Tuning an antibody against a small bacterial domain

A tryptophan sits on a strand of this target, beside a helix that mixes small and greasy side chains with acidic ones. The target is a DUF4242 domain-containing protein from Rhodobacterales, and the binder is an antibody Fv made of two chains, VH and VL.

The target sequence is: MDLYIIRRHGIWSNEDELAATNEKSLQVGQEMQDRLRWIRSYAVTEEDGRIGSVCIYEASDREAIREHGQRIGAPSEDVRRAFGTAVKREDPEPVTAV

The starting antibody is: VH: QVQLQESGPGLVAPSQSLSITCTVSGFSHSLGAINWVRQPPGKGLEWLGMISSTGGTTYNSALKSRLSISKDNSKSQVFLKMNSLHTDDTARYYCARAFFLIWKYWGQGTTLTVSS VL: DIVLTQSPASLSASVGETVTITCRASGNIGVFLAWYQQKQGKSPQLLVYYTDSLADGVPSRFSGSGSGTQYSLKINSLQPEDFGSYYCQHSTWSTATFGGGTKLEIK

This is the structural model for those sequences.
């Protein structure tokens, strides 16, 4: 299996939409566990205030990633296969709010 | 640092109403939902309800008729209200923040005693 | 509504032992199961989320597993600080429920 990076730019209007997608993503990911495995995700605020994501999956091929995206109602616009990984430290604890 | 802290009246008579406040600091503007959980002395945890990031609410079906959850984003506060109190409502009341279904942050809890 | 049944309700074990606590769901809950530790007089502390993901700072001697309706928390090489109560939890974006708890006492 290979590592894939999936970008979803600004596809959610609010946090409740994101939360519902996340739940569906976990359900479908469980059903597809022989073809893909969720590693981590980053939720981001886009320049226009909408919510996007960067997701990291281990998957058998790009078609597994495409199928997962279709089934969760959040098809991928940008999917890249990683050819290498370097890790210097773990992700930090969540940042303090203003 | 991220913190949640509950505050409430401590002692209330039966048939009265309860209001407990969850004060949130360190992340009040981030993704997440605030859940309320109670624990009677010597017993387990019971989910009461939640308020979502956009203000939608859901409640434990057994308690729904007596519960109301609201928030004031400008004060970073979430409120649990419960009517028609019984002695069985004696418990420690917690608020907890859920993010992607991960409940990492809990308040220390506040004790409510319902006694005549 | 999902009901979670934990077993055992209480458990005694010695330091260095391995213990397993189980959680049974009344219906298929998929990946949506978490585990919490609660020390007497303290708030619950997240141990495991998404069935088998360790929360930050949780020692690797803790592990979660399961699928469908059957889930387990395993604690290898028990330490004195592991005594307390343990709860399983199922949640969705709008609902949650807890198991009845397991009290772990260290001999």
């Amino acid at each position: 299996m290979d590592l894939y990076i999936i970008r979803r730019h600004g596809i959610w209007s609010n946090e409740d939409e994101l939360a519902a997608t996340n739940e569906k993503s976990l359900q479908v990911g469980q059903e597809m566990q022989d073809r893909l495995r969720w590693i981590r995700s980053y939720a981001v605020t886009e320049e226009d205030g909408r919510i996007g994501s960067v997701c990291i999956y281990e998957a058998s091929d790009r078609e597994a990633i495409r199928e997962h995206g279709q089934r969760i109602g959040a098809p991928s616009e940008d999917v890249r296969r990683a050819f290498g990984t370097a890790v210097k430290r773990e992700d930090p604890e969540p940042v303090t709010a203003v | 640092q991220v913190q949640l802290q509950e505050s409430g009246p401590g002692l209330v008579a039966p048939s009265q109403s309860l209001s407990i406040t969850c004060t949130v600091s360190g992340f009040s503007h981030s993704l997440g939902a605030i859940n309320w959980v109670r624990q009677p002395p010597g017993k387990g945890l019971e989910w009461l309800g939640m308020i979502s990031s956009t203000g939608g609410t859901t409640y434990n079906s057994a308690l729904k008729s007596r519960l109301s959850i609201s928030k004031d984003n400008s004060k970073s506060q979430v409120f649990l209200k419960m009517n028609s109190l019984h002695t069985d409502d004696t418990a420690r009341y917690y608020c907890a923040r859920a993010f992607f279904l991960i409940w990492k942050y809990w308040g220390q809890g506040t004790t409510l005693t319902v006694s005549s | 509504d999902i009901v979670l049944t934990q077993s055992p309700a209480s458990l005694s074990a010695s330091v260095g032992e391995t213990v397993t606590i189980t959680c049974r769901a009344s219906g298929n809950i998929g990946v949506f199961l978490a585990w919490y530790q609660q020390k007497q007089g303290k708030s619950p502390q997240l141990l495991v989320y998404y069935t088998d993901s360790l929360a930050d700072g949780v020692p690797s001697r803790f592990s979660g597993s399961g699928s469908g309706t059957q889930y387990s928390l395993k604690i290898n090489s028990l330490q004195p600080e592991d005594f307390g109560s343990y709860y399983c939890q199922h949640s969705t974006w709008s609902t949650a429920t807890f198991g009845g708890g397991t009290k772990l006492e260290i001999k």

Every structure and effect described here is a computer prediction, and none has been measured. Residues are numbered sequentially along each chain, not by an antibody scheme. Binder residues carry a VH or VL label, and the others belong to the target. Each variant is compared with the parent, meaning the best design up to that point.

At the start, the second VH loop meets the target's N14, E15 and D16, while the third reaches L18 and N22 and forms a salt bridge with E93. VL covers the helix from A19 to Q27 and touches the strand tryptophan, W38.

Is VH G26→I/H29→L expected to raise or lower affinity? Both positions lie in the first VH loop, where the glycine grazes T96 and the histidine grazes E15. The prediction is lower affinity. The isoleucine only brushes A97 and V98, the leucine finds no steady partner, and VH S53 shifts its hydrogen bond from E15 to D16. The greasy side chains seem to gain little at this edge, and either could disturb the loop.

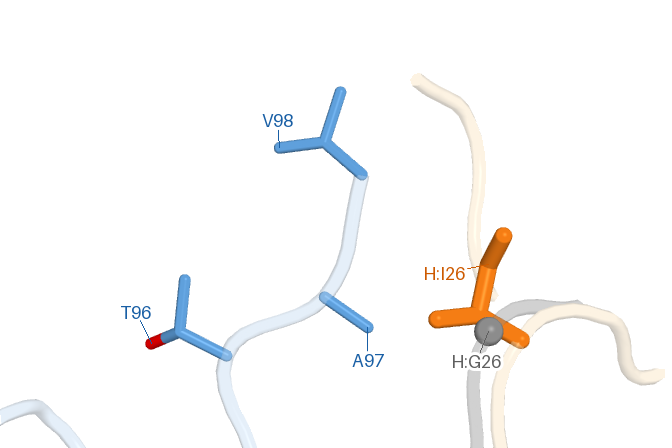
VH G26→I near target T96, A97 and V98, with the old side chain in gray, the new one in orange and target residues in blue. Dashes in these pictures mark polar contacts in a single prediction; a bond that most other predictions lack is treated as absent in the text.

Which binds more strongly, VH F100→W or the parent? This phenylalanine in the third VH loop rests against L18 and N22. The two look equivalent in the prediction, so the parent stays. Tryptophan keeps those contacts and extends to W38 and S41. There is evidently room for a larger ring, though the added reach brings no clear gain by itself.

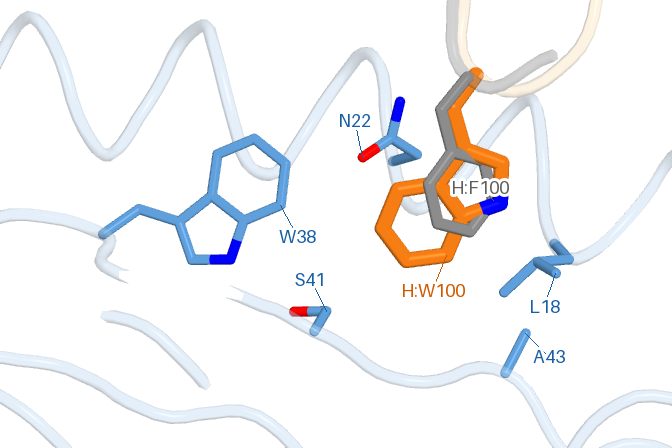
VH F100→W with target L18, N22, W38, S41 and A43.

Is binding diminished in VH S30→R/F100→Q? The serine, in the first VH loop, only skims E15, while the phenylalanine lies on L18 and N22. Yes, predicted binding falls sharply. The variant cannot be placed on the target with confidence, so there are no new contacts to read. Swapping an aromatic ring for a polar amide beside L18 is a plausible cause, but the arginine may share the blame.

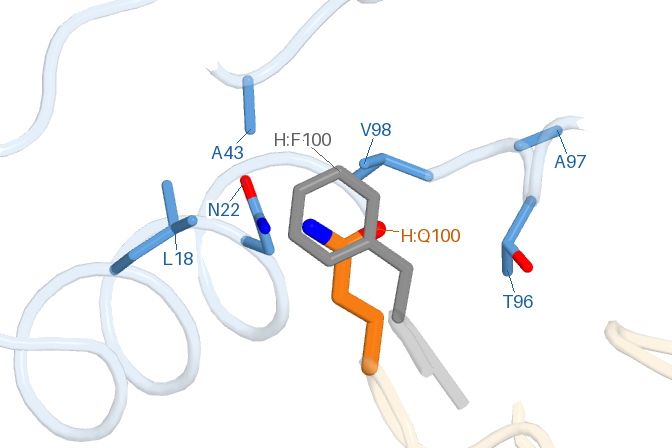
VH F100→Q with target L18, N22, A43 and the T96 to V98 stretch.

Does VH F100→W/VL G30→S undermine what the parent does well? The phenylalanine again starts on L18 and N22, and the glycine, in the first VL loop, just reaches Q30. No, it is predicted to build on it, and both mutations enter the parent. The tryptophan adds W38 and S41 as before, and the serine lightly touches Q27 and Q30. Since tryptophan alone was neutral, the serine appears to matter, alone or in combination. Its contacts are slight, so it may work by steadying the loop.

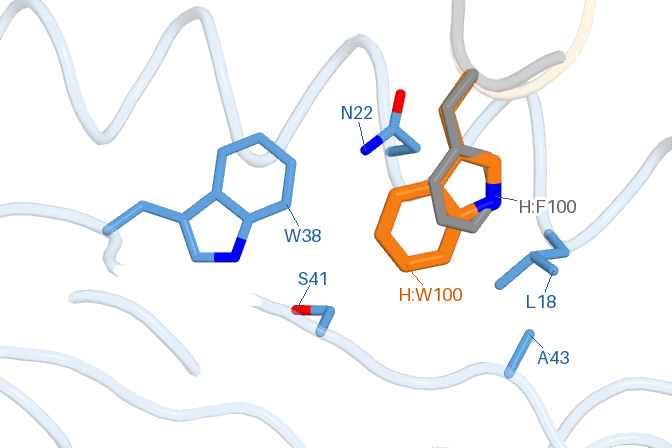
VH F100→W with target L18, N22, W38, S41 and A43.

Would leaving VH F27→Y/VL F32→R off the panel mean missing a better binder? VH F27 rests on T96, and VL F32, in the first VL loop, spans E23, L26 and Q27. No, it is expected to bind about the same, and it is not kept. The tyrosine merely brushes A97, the arginine holds only E23, and VL S30 settles against Q27. Positive charge near an acid may offset the lost packing. Neither phenylalanine looks indispensable.

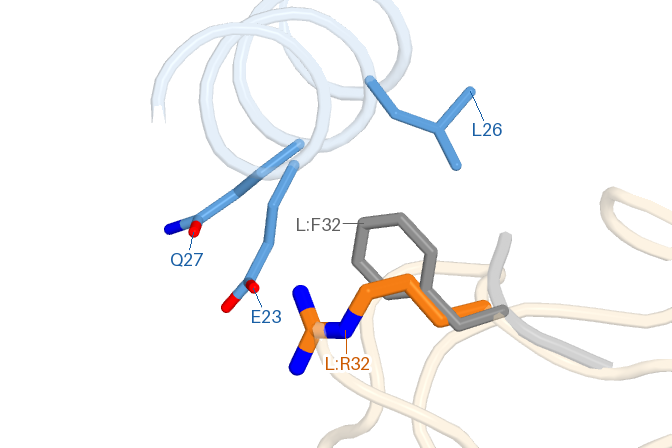
VL F32→R with target E23, L26 and Q27.

Does VH G56→K reduce affinity? This glycine in the second VH loop has no lasting contact with the target. No, predicted affinity holds steady, and the parent is unchanged. The lysine comes near D16 without forming a salt bridge, and VH T54 loses a backbone hydrogen bond to that aspartate. Putting opposite charges close together does not guarantee a useful pairing.

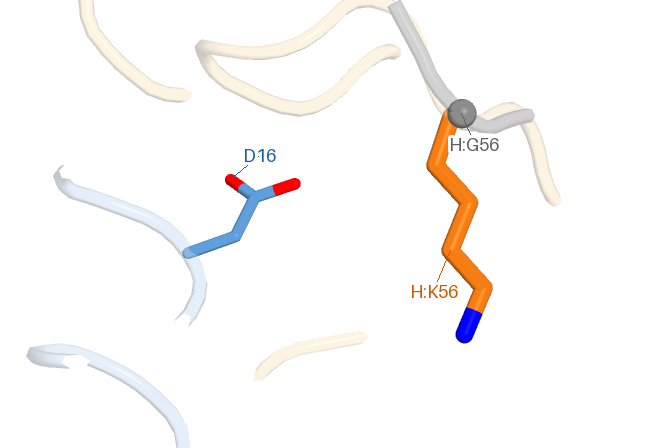
VH G56→K with target D16.

Should VL S94→R enhance or weaken binding? The serine sits in the third VL loop and makes no steady contact. It is expected to enhance binding, and the variant becomes the parent. The arginine makes no steady contact either, and VL T92 loses its packing on E23, so the contacts do not explain the gain. Longer-range attraction to the acidic site is one possibility.

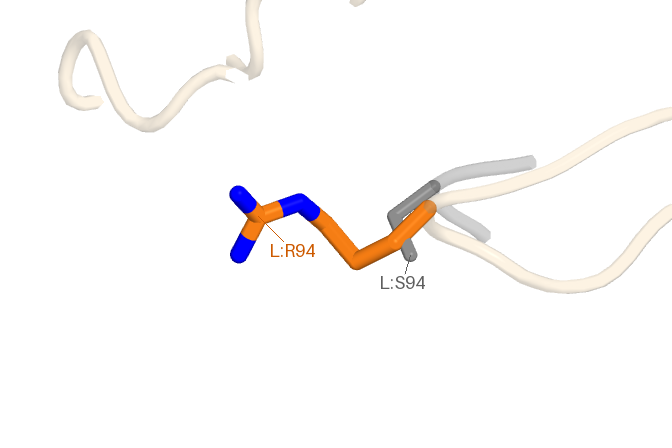
VL S94→R, with no target residue close enough to be drawn.

How does VH S52→Y/VL W93→H rank against the parent? The serine, in the second VH loop, hydrogen bonds to D16. The tryptophan, in the third VL loop, covers D16, A19 and A20 and makes a backbone hydrogen bond with E23. The parent is predicted to bind more strongly. The tyrosine leans on D16 without the serine's bond, while the histidine leaves D16, keeps the alanines and adds a bond to E23. Both mutations alter how D16 is held, which may outweigh the new bonds, including one from VH S53 to D16.

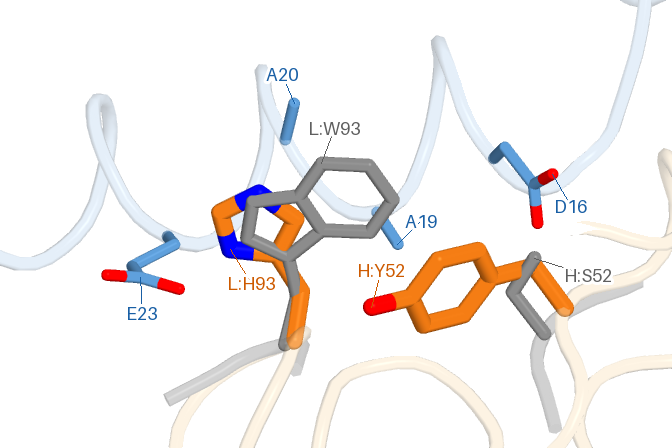
VL W93→H and VH S52→Y with target D16, A19, A20 and E23.

Does binding suffer in VH I102→V/VL W93→D? The isoleucine, in the third VH loop, has no steady target partner, while the tryptophan lies over D16, A19 and A20. Yes, the modelled binding is diminished. The valine stays out of contact. The aspartate retains the backbone bond to E23 but gives up the packing and puts a negative charge beside that glutamate. This makes it the likelier culprit, although it is not tested alone.

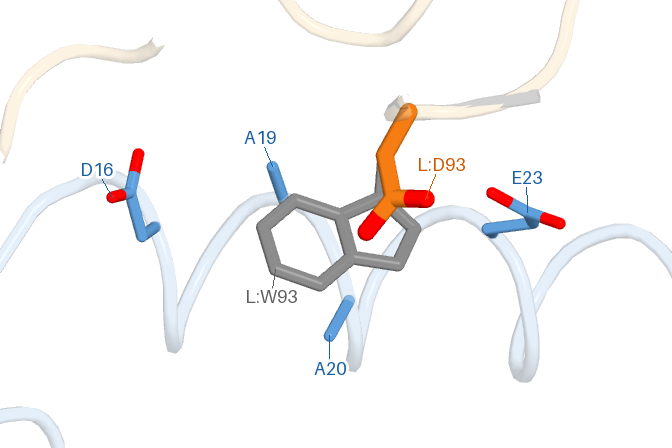
VL W93→D with target D16, A19, A20 and E23.

Does VH G56→K/VL F32→L erode the parent's hold or add to it? The glycine has no steady contact, and the phenylalanine lies across E23, L26 and Q27. It is predicted to add to it, and both mutations are carried forward. This time the lysine forms a salt bridge with D16, and the leucine packs only on L26. VH W100 also reaches A43, while VL S30 and V31 close on Q27 and Q30. The smaller side chain may let the antibody seat more snugly. Lysine alone was neutral in an earlier parent, so the credit cannot be cleanly divided.

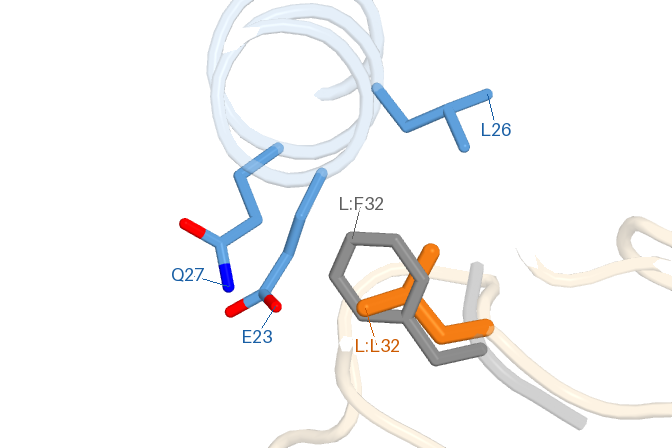
VL F32→L with target E23, L26 and Q27.

If I skip VL Y50→M/W93→F, do I miss a better binder? The tyrosine, in the second VL loop, sits against L26 and W38, and the tryptophan covers D16, A19 and A20. No, predicted binding declines steeply. Methionine still touches L26 and W38, but phenylalanine falls short of D16, and the VH K56 salt bridge disappears. A new hydrogen bond from VH W100 to N22 does not compensate. The looser grip on D16 may contribute, as may a flexible chain replacing a flat ring.

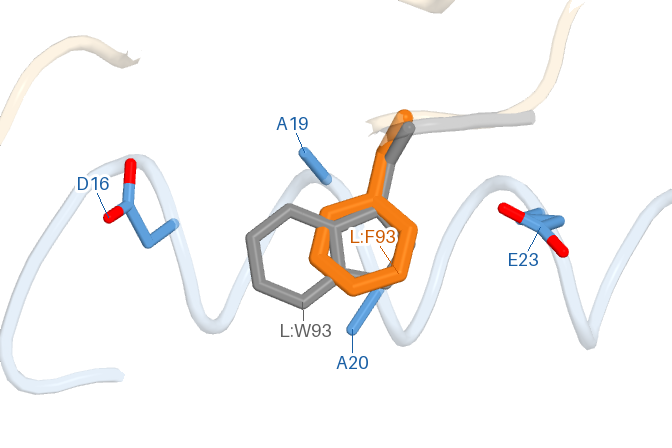
VL W93→F with target D16, A19, A20 and E23.

Does VL Y50→A lower affinity? Here the only change is to the tyrosine lying against L26 and W38. Yes, affinity is predicted to decrease. Alanine keeps L26 but cannot reach W38, and fresh contacts from VL L32 to E23 and Q27 and from VH V2 to V95 do not make up the difference. This single mutation suggests the ring is worth keeping. Methionine touched both partners in a variant that fared poorly, so reach alone may not be enough.

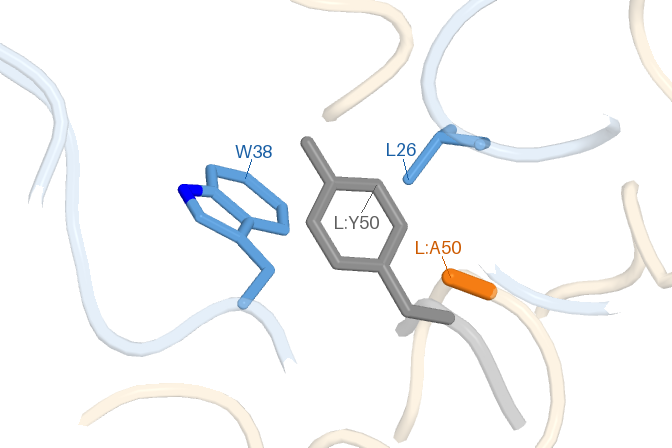
VL Y50→A with target L26 and W38.

Is VH F99→Y/VL W93→F expected to strengthen or weaken binding? The phenylalanine, in the third VH loop, lightly touches E15 and A43, and the tryptophan spans D16 and the two alanines. It is expected to weaken it. The tyrosine packs on E15 and V98, but VH H29 comes off E15 and VH W100 off A43. The smaller VL ring again misses D16, and the VH K56 salt bridge again breaks. That repetition hints that the tryptophan helps organize the region around D16.

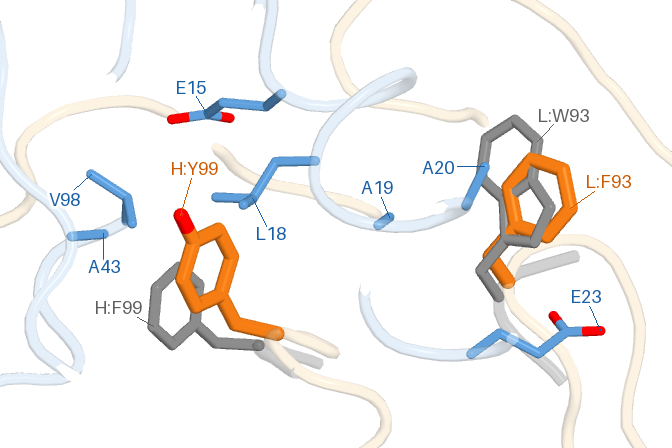
VL W93→F and VH F99→Y with target E15, L18, A19, A20, E23, A43 and V98.

Between VL T92→I and the parent, which binds more strongly? This threonine in the third VL loop rests against E23. The parent does, by a wide predicted margin. Isoleucine still packs on E23, and VH W100 even gains a backbone hydrogen bond to N22, so the contacts leave the drop unexplained. The threonine hydroxyl may support the loop, or suit a charged neighbor better than a hydrocarbon does.

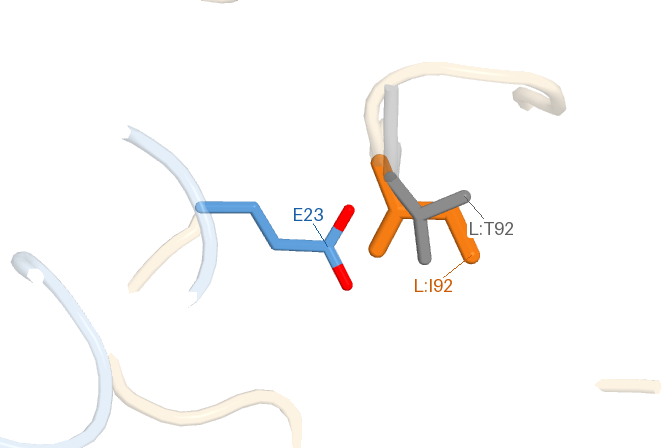
VL T92→I with target E23.

Is binding diminished by VH F99→Y/VL W93→I? The phenylalanine sits loosely by E15 and A43, and the tryptophan covers D16, A19 and A20. Yes, the prediction is weaker binding. The tyrosine hydrogen bonds to E15 and packs on E15 and T96, while the isoleucine touches A19, A20 and E23 but misses D16. The salt bridges from VH K56 to D16 and VH K104 to E93 both vanish, which probably costs more than the new bond returns.

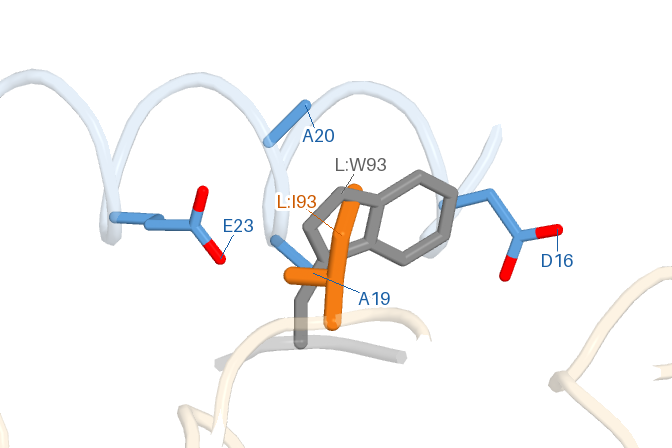
VL W93→I with target D16, A19, A20 and E23.

The best design overall carries VH G56→K/F100→W and VL G30→S/F32→L/S94→R. It is predicted to bind far better than the starting antibody, with a confidently modelled interface.

Its sequence is: VH: QVQLQESGPGLVAPSQSLSITCTVSGFSHSLGAINWVRQPPGKGLEWLGMISSTGKTTYNSALKSRLSISKDNSKSQVFLKMNSLHTDDTARYYCARAFWLIWKYWGQGTTLTVSS VL: DIVLTQSPASLSASVGETVTITCRASGNISVLLAWYQQKQGKSPQLLVYYTDSLADGVPSRFSGSGSGTQYSLKINSLQPEDFGSYYCQHSTWRTATFGGGTKLEIK

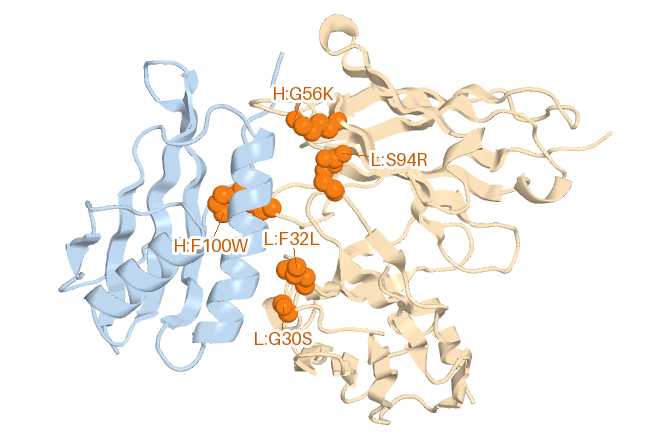
The final complex, with the target in pale blue, the binder in pale orange and side chains that differ from the start as orange spheres.

So what does this target want? Around E15 and D16, the predictions favor polar partners: VH H29 and S30 by E15, the small hydroxyl residues VH S52, S53 and T54 around D16, and a lysine at VH 56 when it can form its salt bridge. VH K104 answers E93 in the same way. Arginine at VL 94 is favored too, without any steady contact.

On the less polar surface, they favor an aromatic ring at VH 100 over L18 and N22, and tyrosine at VL 50 against L26 and W38. Leucine at VL 32 suits L26, with serine at VL 30 beside Q27. Tryptophan looks best at VL 93, where every replacement loses contact with D16 and fares worse, though always alongside another mutation. The predictions argue against shrinking that ring or VL Y50, placing an acid beside E23, replacing VL T92 with isoleucine, or making the first VH loop greasier.